A phenylalanine in a loop of DNA polymerase III subunit chi, from Chlamydiota, lay at the heart of the site addressed by this 74-residue helical minibinder. All structures and binding outcomes here came from a structure prediction model, and none was measured experimentally.

Target sequence: MVLLYPGKRKLISLKNNNKVVFFQIRAIKEKLIKLIQTAIYHFEKKENLLIYVQDDAALKFVDELLWKTPKEGFLPHIIADENTSDFIVITKSKNNLNKAKYLFNLSLDLVDFDPSYKVIYDFDDYTTEIKQQKSKKRFEIYRNAGFKIESY

Starting binder: MDEVWREFERAVRELAEHPNIPEAVRRRARIFLEYRREMFEAIKSASPAAQRRFVRILEEDIARVRKIIEEADQ

Modelled complex:
């Protein structure tokens, strides 16, 4: 009981304001709804958001999704592979191109993101068994990096 | 760069004031104009290469905004 302090001390030092919001989803539409809601929220607060995607197909799909109107989809953004000052950036780069405090991970990649992000948005993805297994691995990466994980 | 900026500003103002566009979208258009204006003022003192990149961004923005307006004019 008292022997927990060495490991707990390390975890306590990393338990600051940096967190991961881990959305449980069972359909791709739920993932897209969360993306749109989160991106609009940060855009309207003038807070930079970086949207990380795995490949060109995801990049094109998200780009078209965010431009659609008259619905909730008009969200100004750019696709970037170099530094920019835009509020909303979609990228395949692991680099924090717009100095965002908020990262939205749409990839399945096992990326060890910089712990300086205030919030990382990710998914506990139940749409396929393979995606769920990758979500479990990302959860462990985040936990080992010292993020506070909030599941929804 | 001034000519492209004026075209961008005109297009985004038209979107922000468009009667067939929902208020939420019109509000986001106003925010968009505000931060692109800040970027426009900042880019004036940047390198020619950065300025050319900004012009390309504005040209793409104009095209997308005009498409949205065209669809709303149905």
């Amino acid at each position: 009981m008292v022997l927990l302090y060495p490991g707990k001390r390390k975890l306590i030092s990393l338990k600051n304001n940096n967190k991961v919001v881990f959305f449980q989803i069972r359909a791709i539409k739920e993932k897209l709804i969360k993306l749109i809601q989160t991106a609009i929220y940060h855009f309207e607060k003038k807070e930079n958001l970086l949207i990380y995607v795995q490949d060109d197909a995801a990049l094109k799909f998200v780009d078209e999704l965010l431009w659609k109107t008259p619905k909730e989809g008009f969200l100004p953004h750019i696709i970037a592979d170099e530094n920019t000052s835009d509020f909303i950036v979609i990228t395949k780069s692991k680099n924090n191109l717009n100095k965002a405090k908020y990262l939205f991970n749409l990839s399945l990649d096992l990326v060890d993101f910089d712990p300086s992000y205030k919030v990382i948005y990710d998914f506990d993805d139940y749409t396929t068994e393979i995606k769920q297994q990758k979500s479990k691995k990302r959860f462990e990466i985040y936990r080992n990096a010292g993020f506070k994980i909030e599941s929804y | 760069m001034d000519e492209v900026w004026r075209e961008f500003e005109r297009a985004v103002r038209e979107l922000a004031e468009h009667p067939n566009i929902p208020e939420a979208v019109r509000r986001r258009a106003r925010i968009f104009l505000e931060y692109r204006r800040e970027m426009f003022e900042a880019i004036k003192s940047a390198s020619p290469a950065a300025q050319r990149r900004f012009v390309r961004i504005l040209e793409e923005d104009i095209a997308r905004v005009r498409k949205i307006i065209e669809e709303a004019d149905q």

That phenylalanine, target F74, met binder L15, V25, R28, F32 and I68. The binder's second helix ran past target F43, E44, K46, D86 and F87, while its third reached D63, W67, I78 and E82. Each variant was built on the baseline, the best design up to that point, and compared with it.

D61Q ranked far lower than the starting design. Binder D61, in the third helix, had only grazed target W67, yet with glutamine there the model could not place the binder reliably. So slight a contact did not explain the loss.

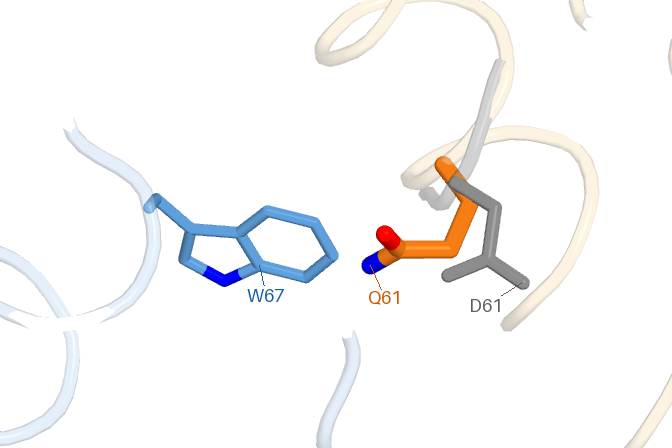
D61Q laid onto the earlier design's pose near target W67, with the old side chain gray, the new one orange and target residues blue. Only one of the repeated predictions is pictured each time, with dashes for its possible hydrogen bonds; a bond that most other predictions lack is treated as absent in the text.

R28L+E71G came out far behind in the prediction. Binder R28, in the second helix, had lain against target I40, F43, E44 and F74, forming a salt bridge with E44 and hydrogen bonds to the backbone of E72 and F74. Leucine kept most of the packing but none of the polar bonds. Binder position 71 made no lasting contact either way, so R28L was the likelier cause, although glycine can also weaken a helix.

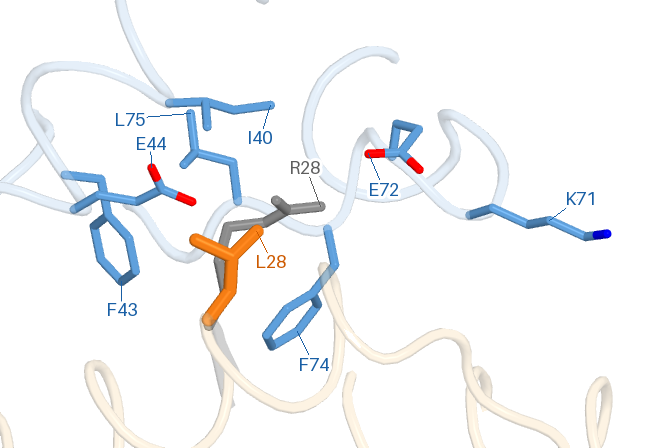
R28L among target I40, F43, E44, E72 and F74.

A24F+E34R was predicted to impair binding severely. In the second helix, phenylalanine replaced a marginal contact with target E72 by packing on K71, while arginine turned a salt bridge with target K46 into a meeting of positive charges. Binder R28 also lost its bond to the target's F74 backbone. Repulsion or added bulk could have been responsible.

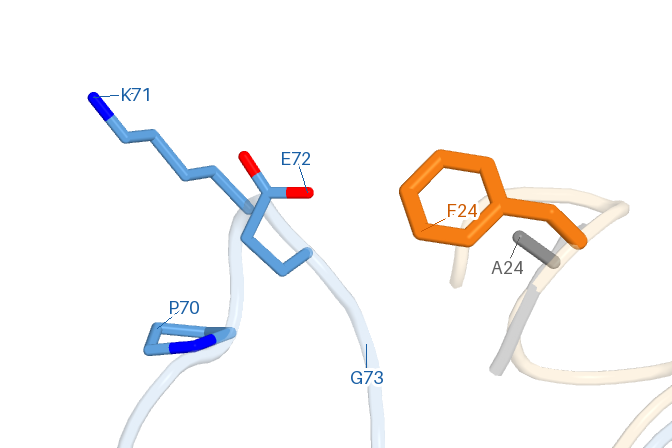
A24F beside target K71 and E72.

With R64D, predicted affinity was much lower. Binder R64, in the third helix, had paired with target D63 and rested on W67. Aspartate still touched W67 and hydrogen-bonded to it, but could not pair with another acid. Binder Y35 also traded its packing on target F43 for backbone hydrogen bonds at S85, D86 and F87.

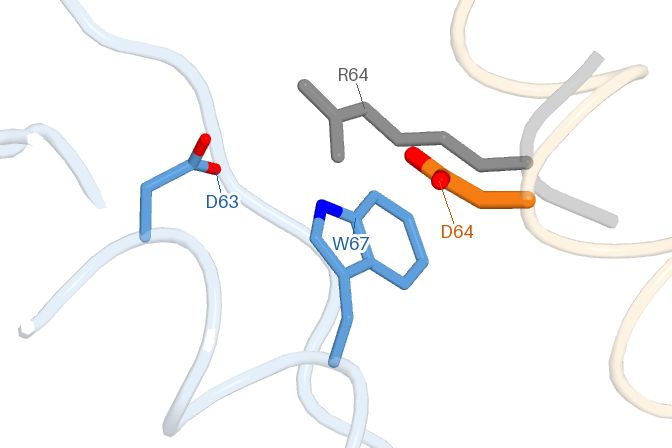
R64D with target D63 and W67.

R53A ranked lower. Binder R53, also in the third helix, had packed against target E82 and formed a salt bridge with it. Alanine, short and uncharged, made no lasting contact, suggesting that this pairing was useful.

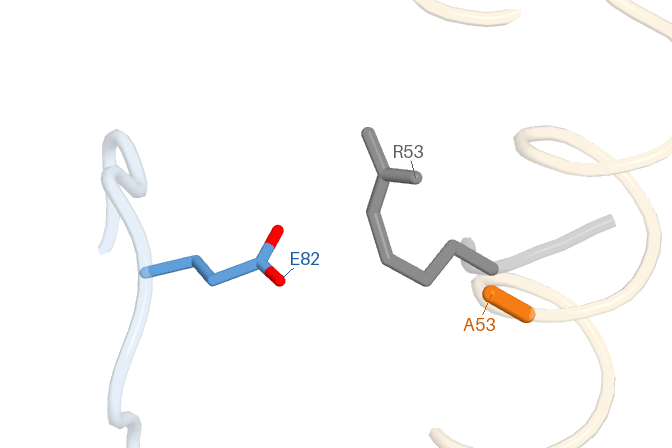
R53A opposite target E82.

R64Y was predicted to be strongly deleterious. Tyrosine preserved the packing on target W67 but gave up the salt bridge to D63, and binder Y35 again left target F43. Together with R64D, this implied that touching W67 was insufficient without arginine's charge or reach.

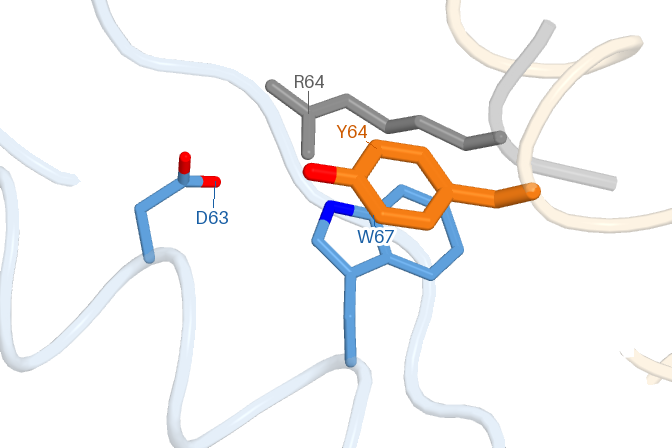
R64Y next to target D63 and W67.

R28P+R53H fell far behind in the prediction, with no dependable docking arrangement. The substitutions removed the arginines that had paired with target E44 and E82, and proline would be expected to distort the second helix. Their separate effects could not be determined.

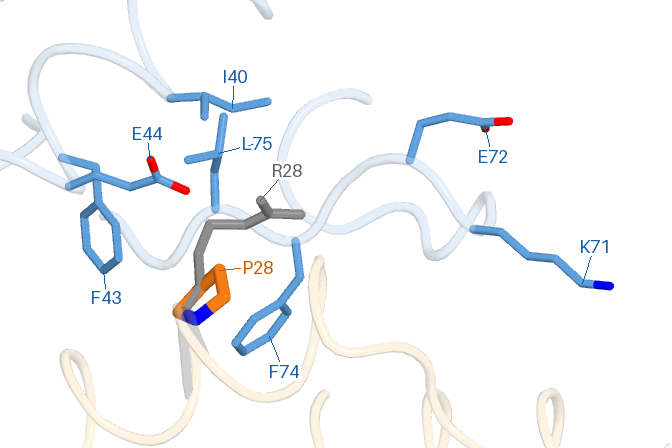
R28P near target F43, E44 and F74.

A24G+Y35L came out ahead in the prediction and became the baseline. Binder Y35 had packed on target F43, D86 and F87, whereas the smaller leucine rested on F87. Binder position 24 went from brushing target E72 to brushing E44. Less bulk may have let the second helix settle more comfortably, but the contacts showed no obvious gain, and neither substitution was tested alone.

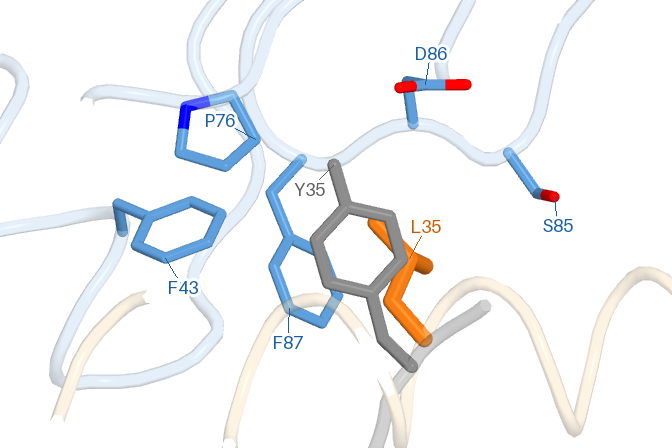
Y35L with target F43, D86 and F87.

I31M ranked far below this new baseline. Binder I31, midway along the second helix, had touched target F43, E44, K46 and F87. Methionine lost F87, and binder E34 lost its salt bridge to target K46. New contacts from binder F32 to target W67 and binder R64 to target E64 evidently did not compensate. The branched, less flexible isoleucine probably fitted this spot better.

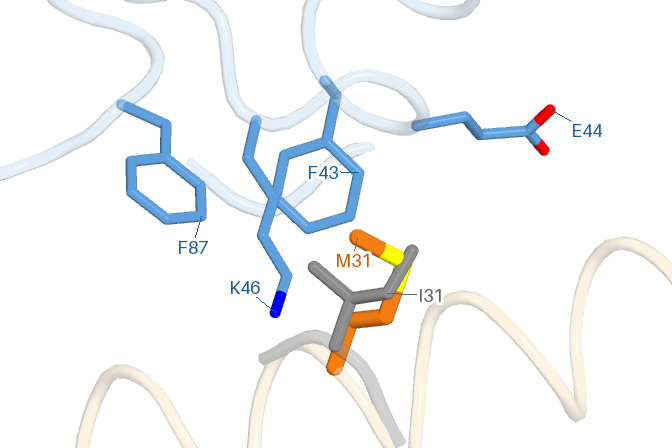
I31M among target F43, E44, K46 and F87.

For R28Y, predicted affinity dropped sharply. Tyrosine spread over target F43, E44, P70, F74 and L75 and hydrogen-bonded to E44. However, arginine's salt bridge, its bond to the F74 backbone and its contact with I40 disappeared, and binder I31 came off target E44. Broad packing seemed a poor replacement for those polar bonds.

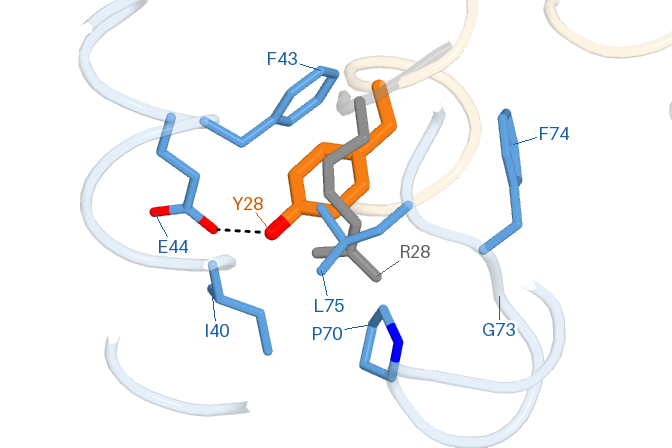
R28Y with target F43, E44, P70, F74 and L75.

F32R+M39Q was predicted to be deleterious. Both sites lay in the second helix. Arginine kept F32's contact with target P76, bonded to the H77 backbone and paired with D86, but abandoned F74. Glutamine hydrogen-bonded to target S85 and D86, which methionine had scarcely reached. Losing the aromatic contact with F74 may have outweighed these additions.

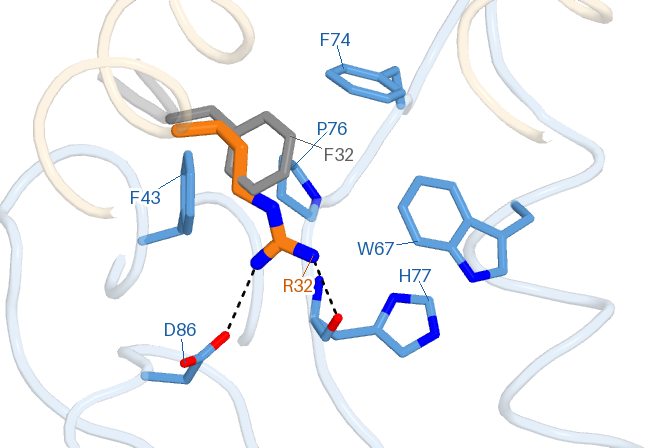
F32R near target F74, P76, H77 and D86.

R36Y+I68S came out behind in the prediction. Tyrosine in the second helix replaced a salt bridge to target D86 with a hydrogen bond and packing. Serine in the third hardly reached target F74, on which isoleucine had rested. Either the missing charge or the thinner hydrophobic cover could have accounted for the result.

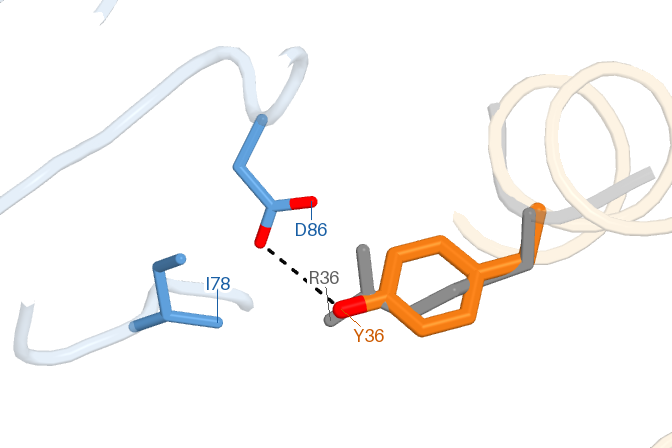
R36Y beside target I78 and D86.

R28E was predicted to impair binding greatly, and the model found no convincing placement. Glutamate put a negative charge where arginine had paired with target E44, and could not donate a hydrogen bond to the F74 backbone. This reinforced the case for arginine there.

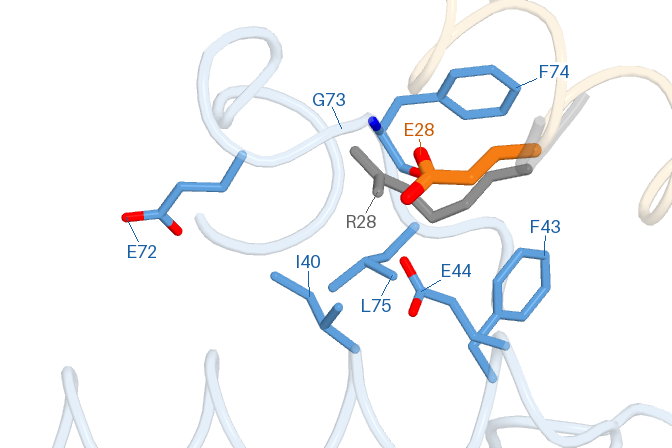
R28E near target F43, E44 and F74.

E34Y was predicted to be roughly neutral and was not kept. Tyrosine exchanged the salt bridge with target K46 for packing against K46 and F87. That salt bridge therefore appeared replaceable, at least by a ring able to lie along the lysine.

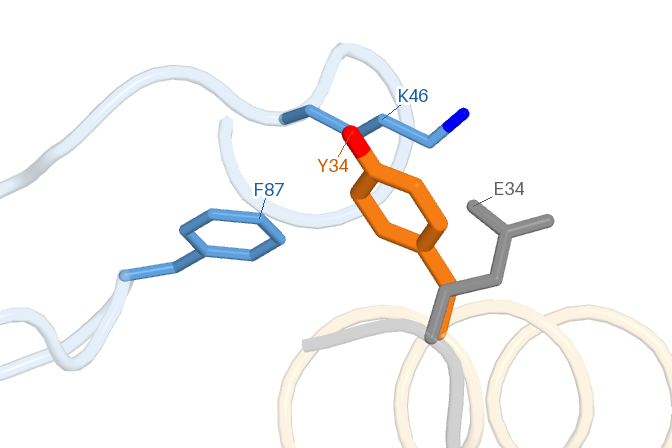
E34Y against target K46 and F87.

L15K ranked much lower and yielded no trustworthy complex. Binder L15 had reached from the first helix to pack on target F74. Lysine probably brought a charge into a hydrophobic cluster, and may have disturbed the binder's own core too.

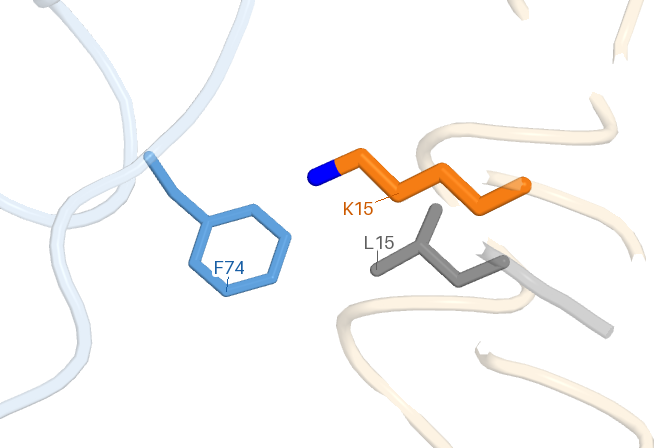
L15K near target F74.

M39Q alone was predicted to improve binding and joined A24G+Y35L in the baseline. Where methionine had only skimmed target S85 and D86, glutamine hydrogen-bonded to both. Its amide, able to donate and accept hydrogen bonds, seemed well suited to this polar loop. The result also pointed to F32R as the harmful half of F32R+M39Q.

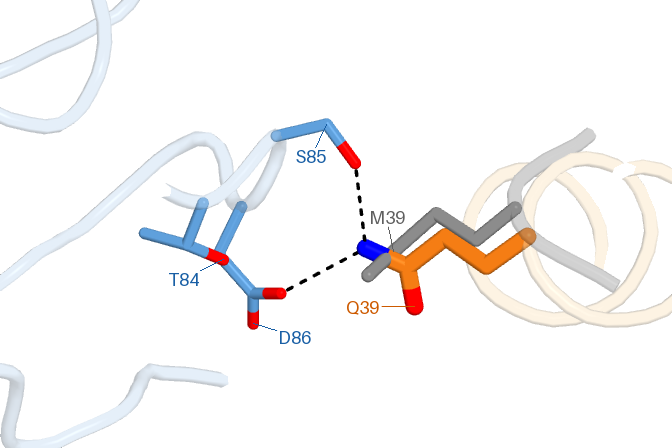
M39Q beside target T84, S85 and D86.

E59R left predicted affinity about the same and was not adopted. Neither side chain at this third-helix position made lasting contact with the target, which probably explained why a charge reversal mattered so little.

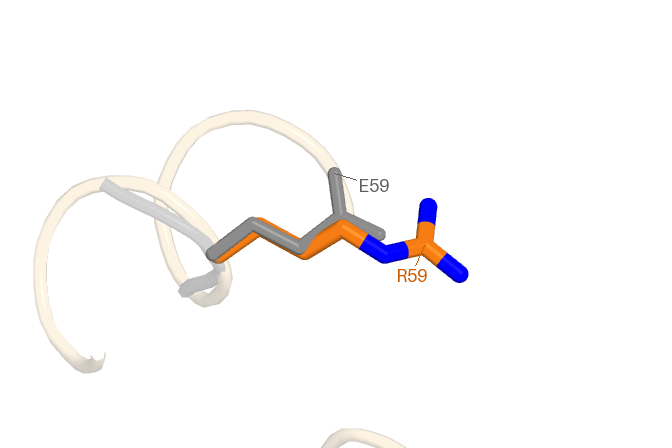
E59R, with no target residue close enough to be drawn.

R36H came out far behind in the prediction. Histidine, shorter and mostly uncharged, packed on target F87 instead of pairing with D86. Binder L35 and Q39 also lost their hold on target D86, and binder I31 left target F87, although L35 gained target K46. As R36Y had hinted, arginine seemed to help secure this loop.

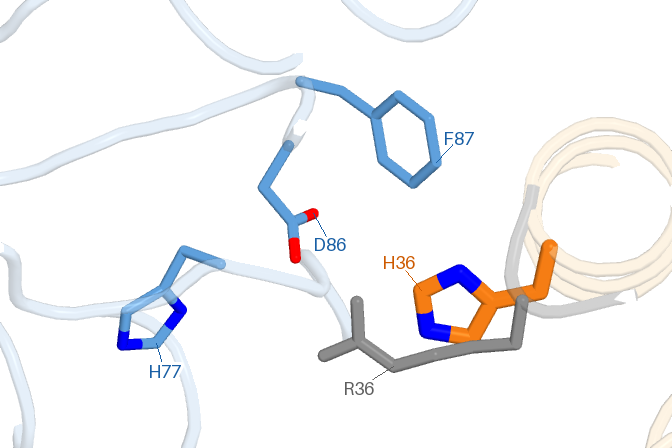
R36H with target H77, D86 and F87.

Q39E was predicted to be highly deleterious. Glutamate kept the hydrogen bond to target S85 but set a negative charge beside D86. Packing shifted too: binder F32 and L35 found new partners, while binder I31, L35 and I57 lost target F87, D86 and I78, respectively. Since the side chains are nearly the same shape, repulsion and the loss of a hydrogen-bond donor were the likely causes.

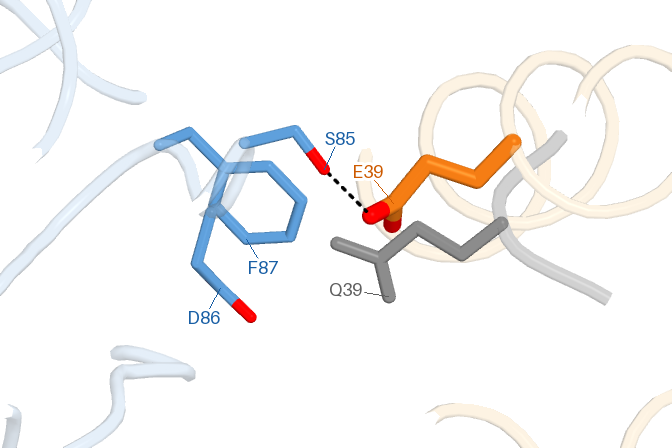
Q39E near target S85, D86 and F87.

The best design overall carried A24G+Y35L+M39Q. It ranked far higher than the start, and its interface was predicted with confidence.

Final binder: MDEVWREFERAVRELAEHPNIPEGVRRRARIFLELRREQFEAIKSASPAAQRRFVRILEEDIARVRKIIEEADQ

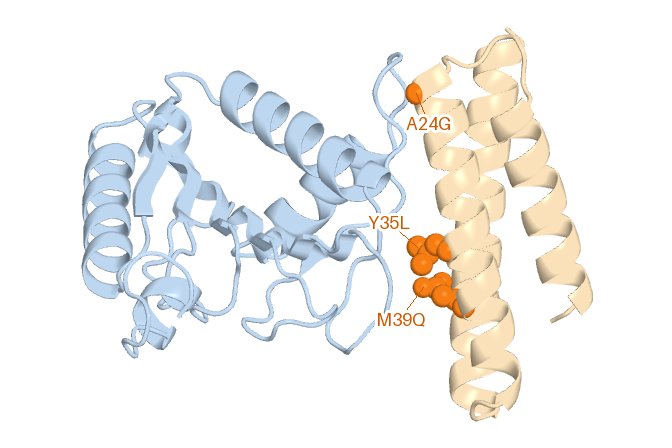
The final complex, with the target pale blue, the binder pale orange and side chains that differ from the start as orange spheres.

Overall, the predictions favored hydrophobic cover for target F74, supplied by binder L15, V25, F32, V65 and I68, and isoleucine at binder position 31 against target F43 and F87. They favored arginine at binder position 28, where it could pack, pair with target E44 and bond to the loop backbone. Arginine was also preferred at binder positions 36 and 53, opposite target D86 and E82, and at 64, although the final model showed that residue on W67 without its original salt bridge to D63. Target S85 and D86 were best served by a neutral glutamine at binder position 39, while G24 and L35 were supported only as a pair.

Binder position 34 tolerated tyrosine, and position 59 a charge reversal. The predictions argued against charged residues in the hydrophobic cluster around target F74, acids facing target E44, D63 or D86, trading the interface arginines for rings or shorter side chains, and, for unclear reasons, replacing binder D61 with glutamine.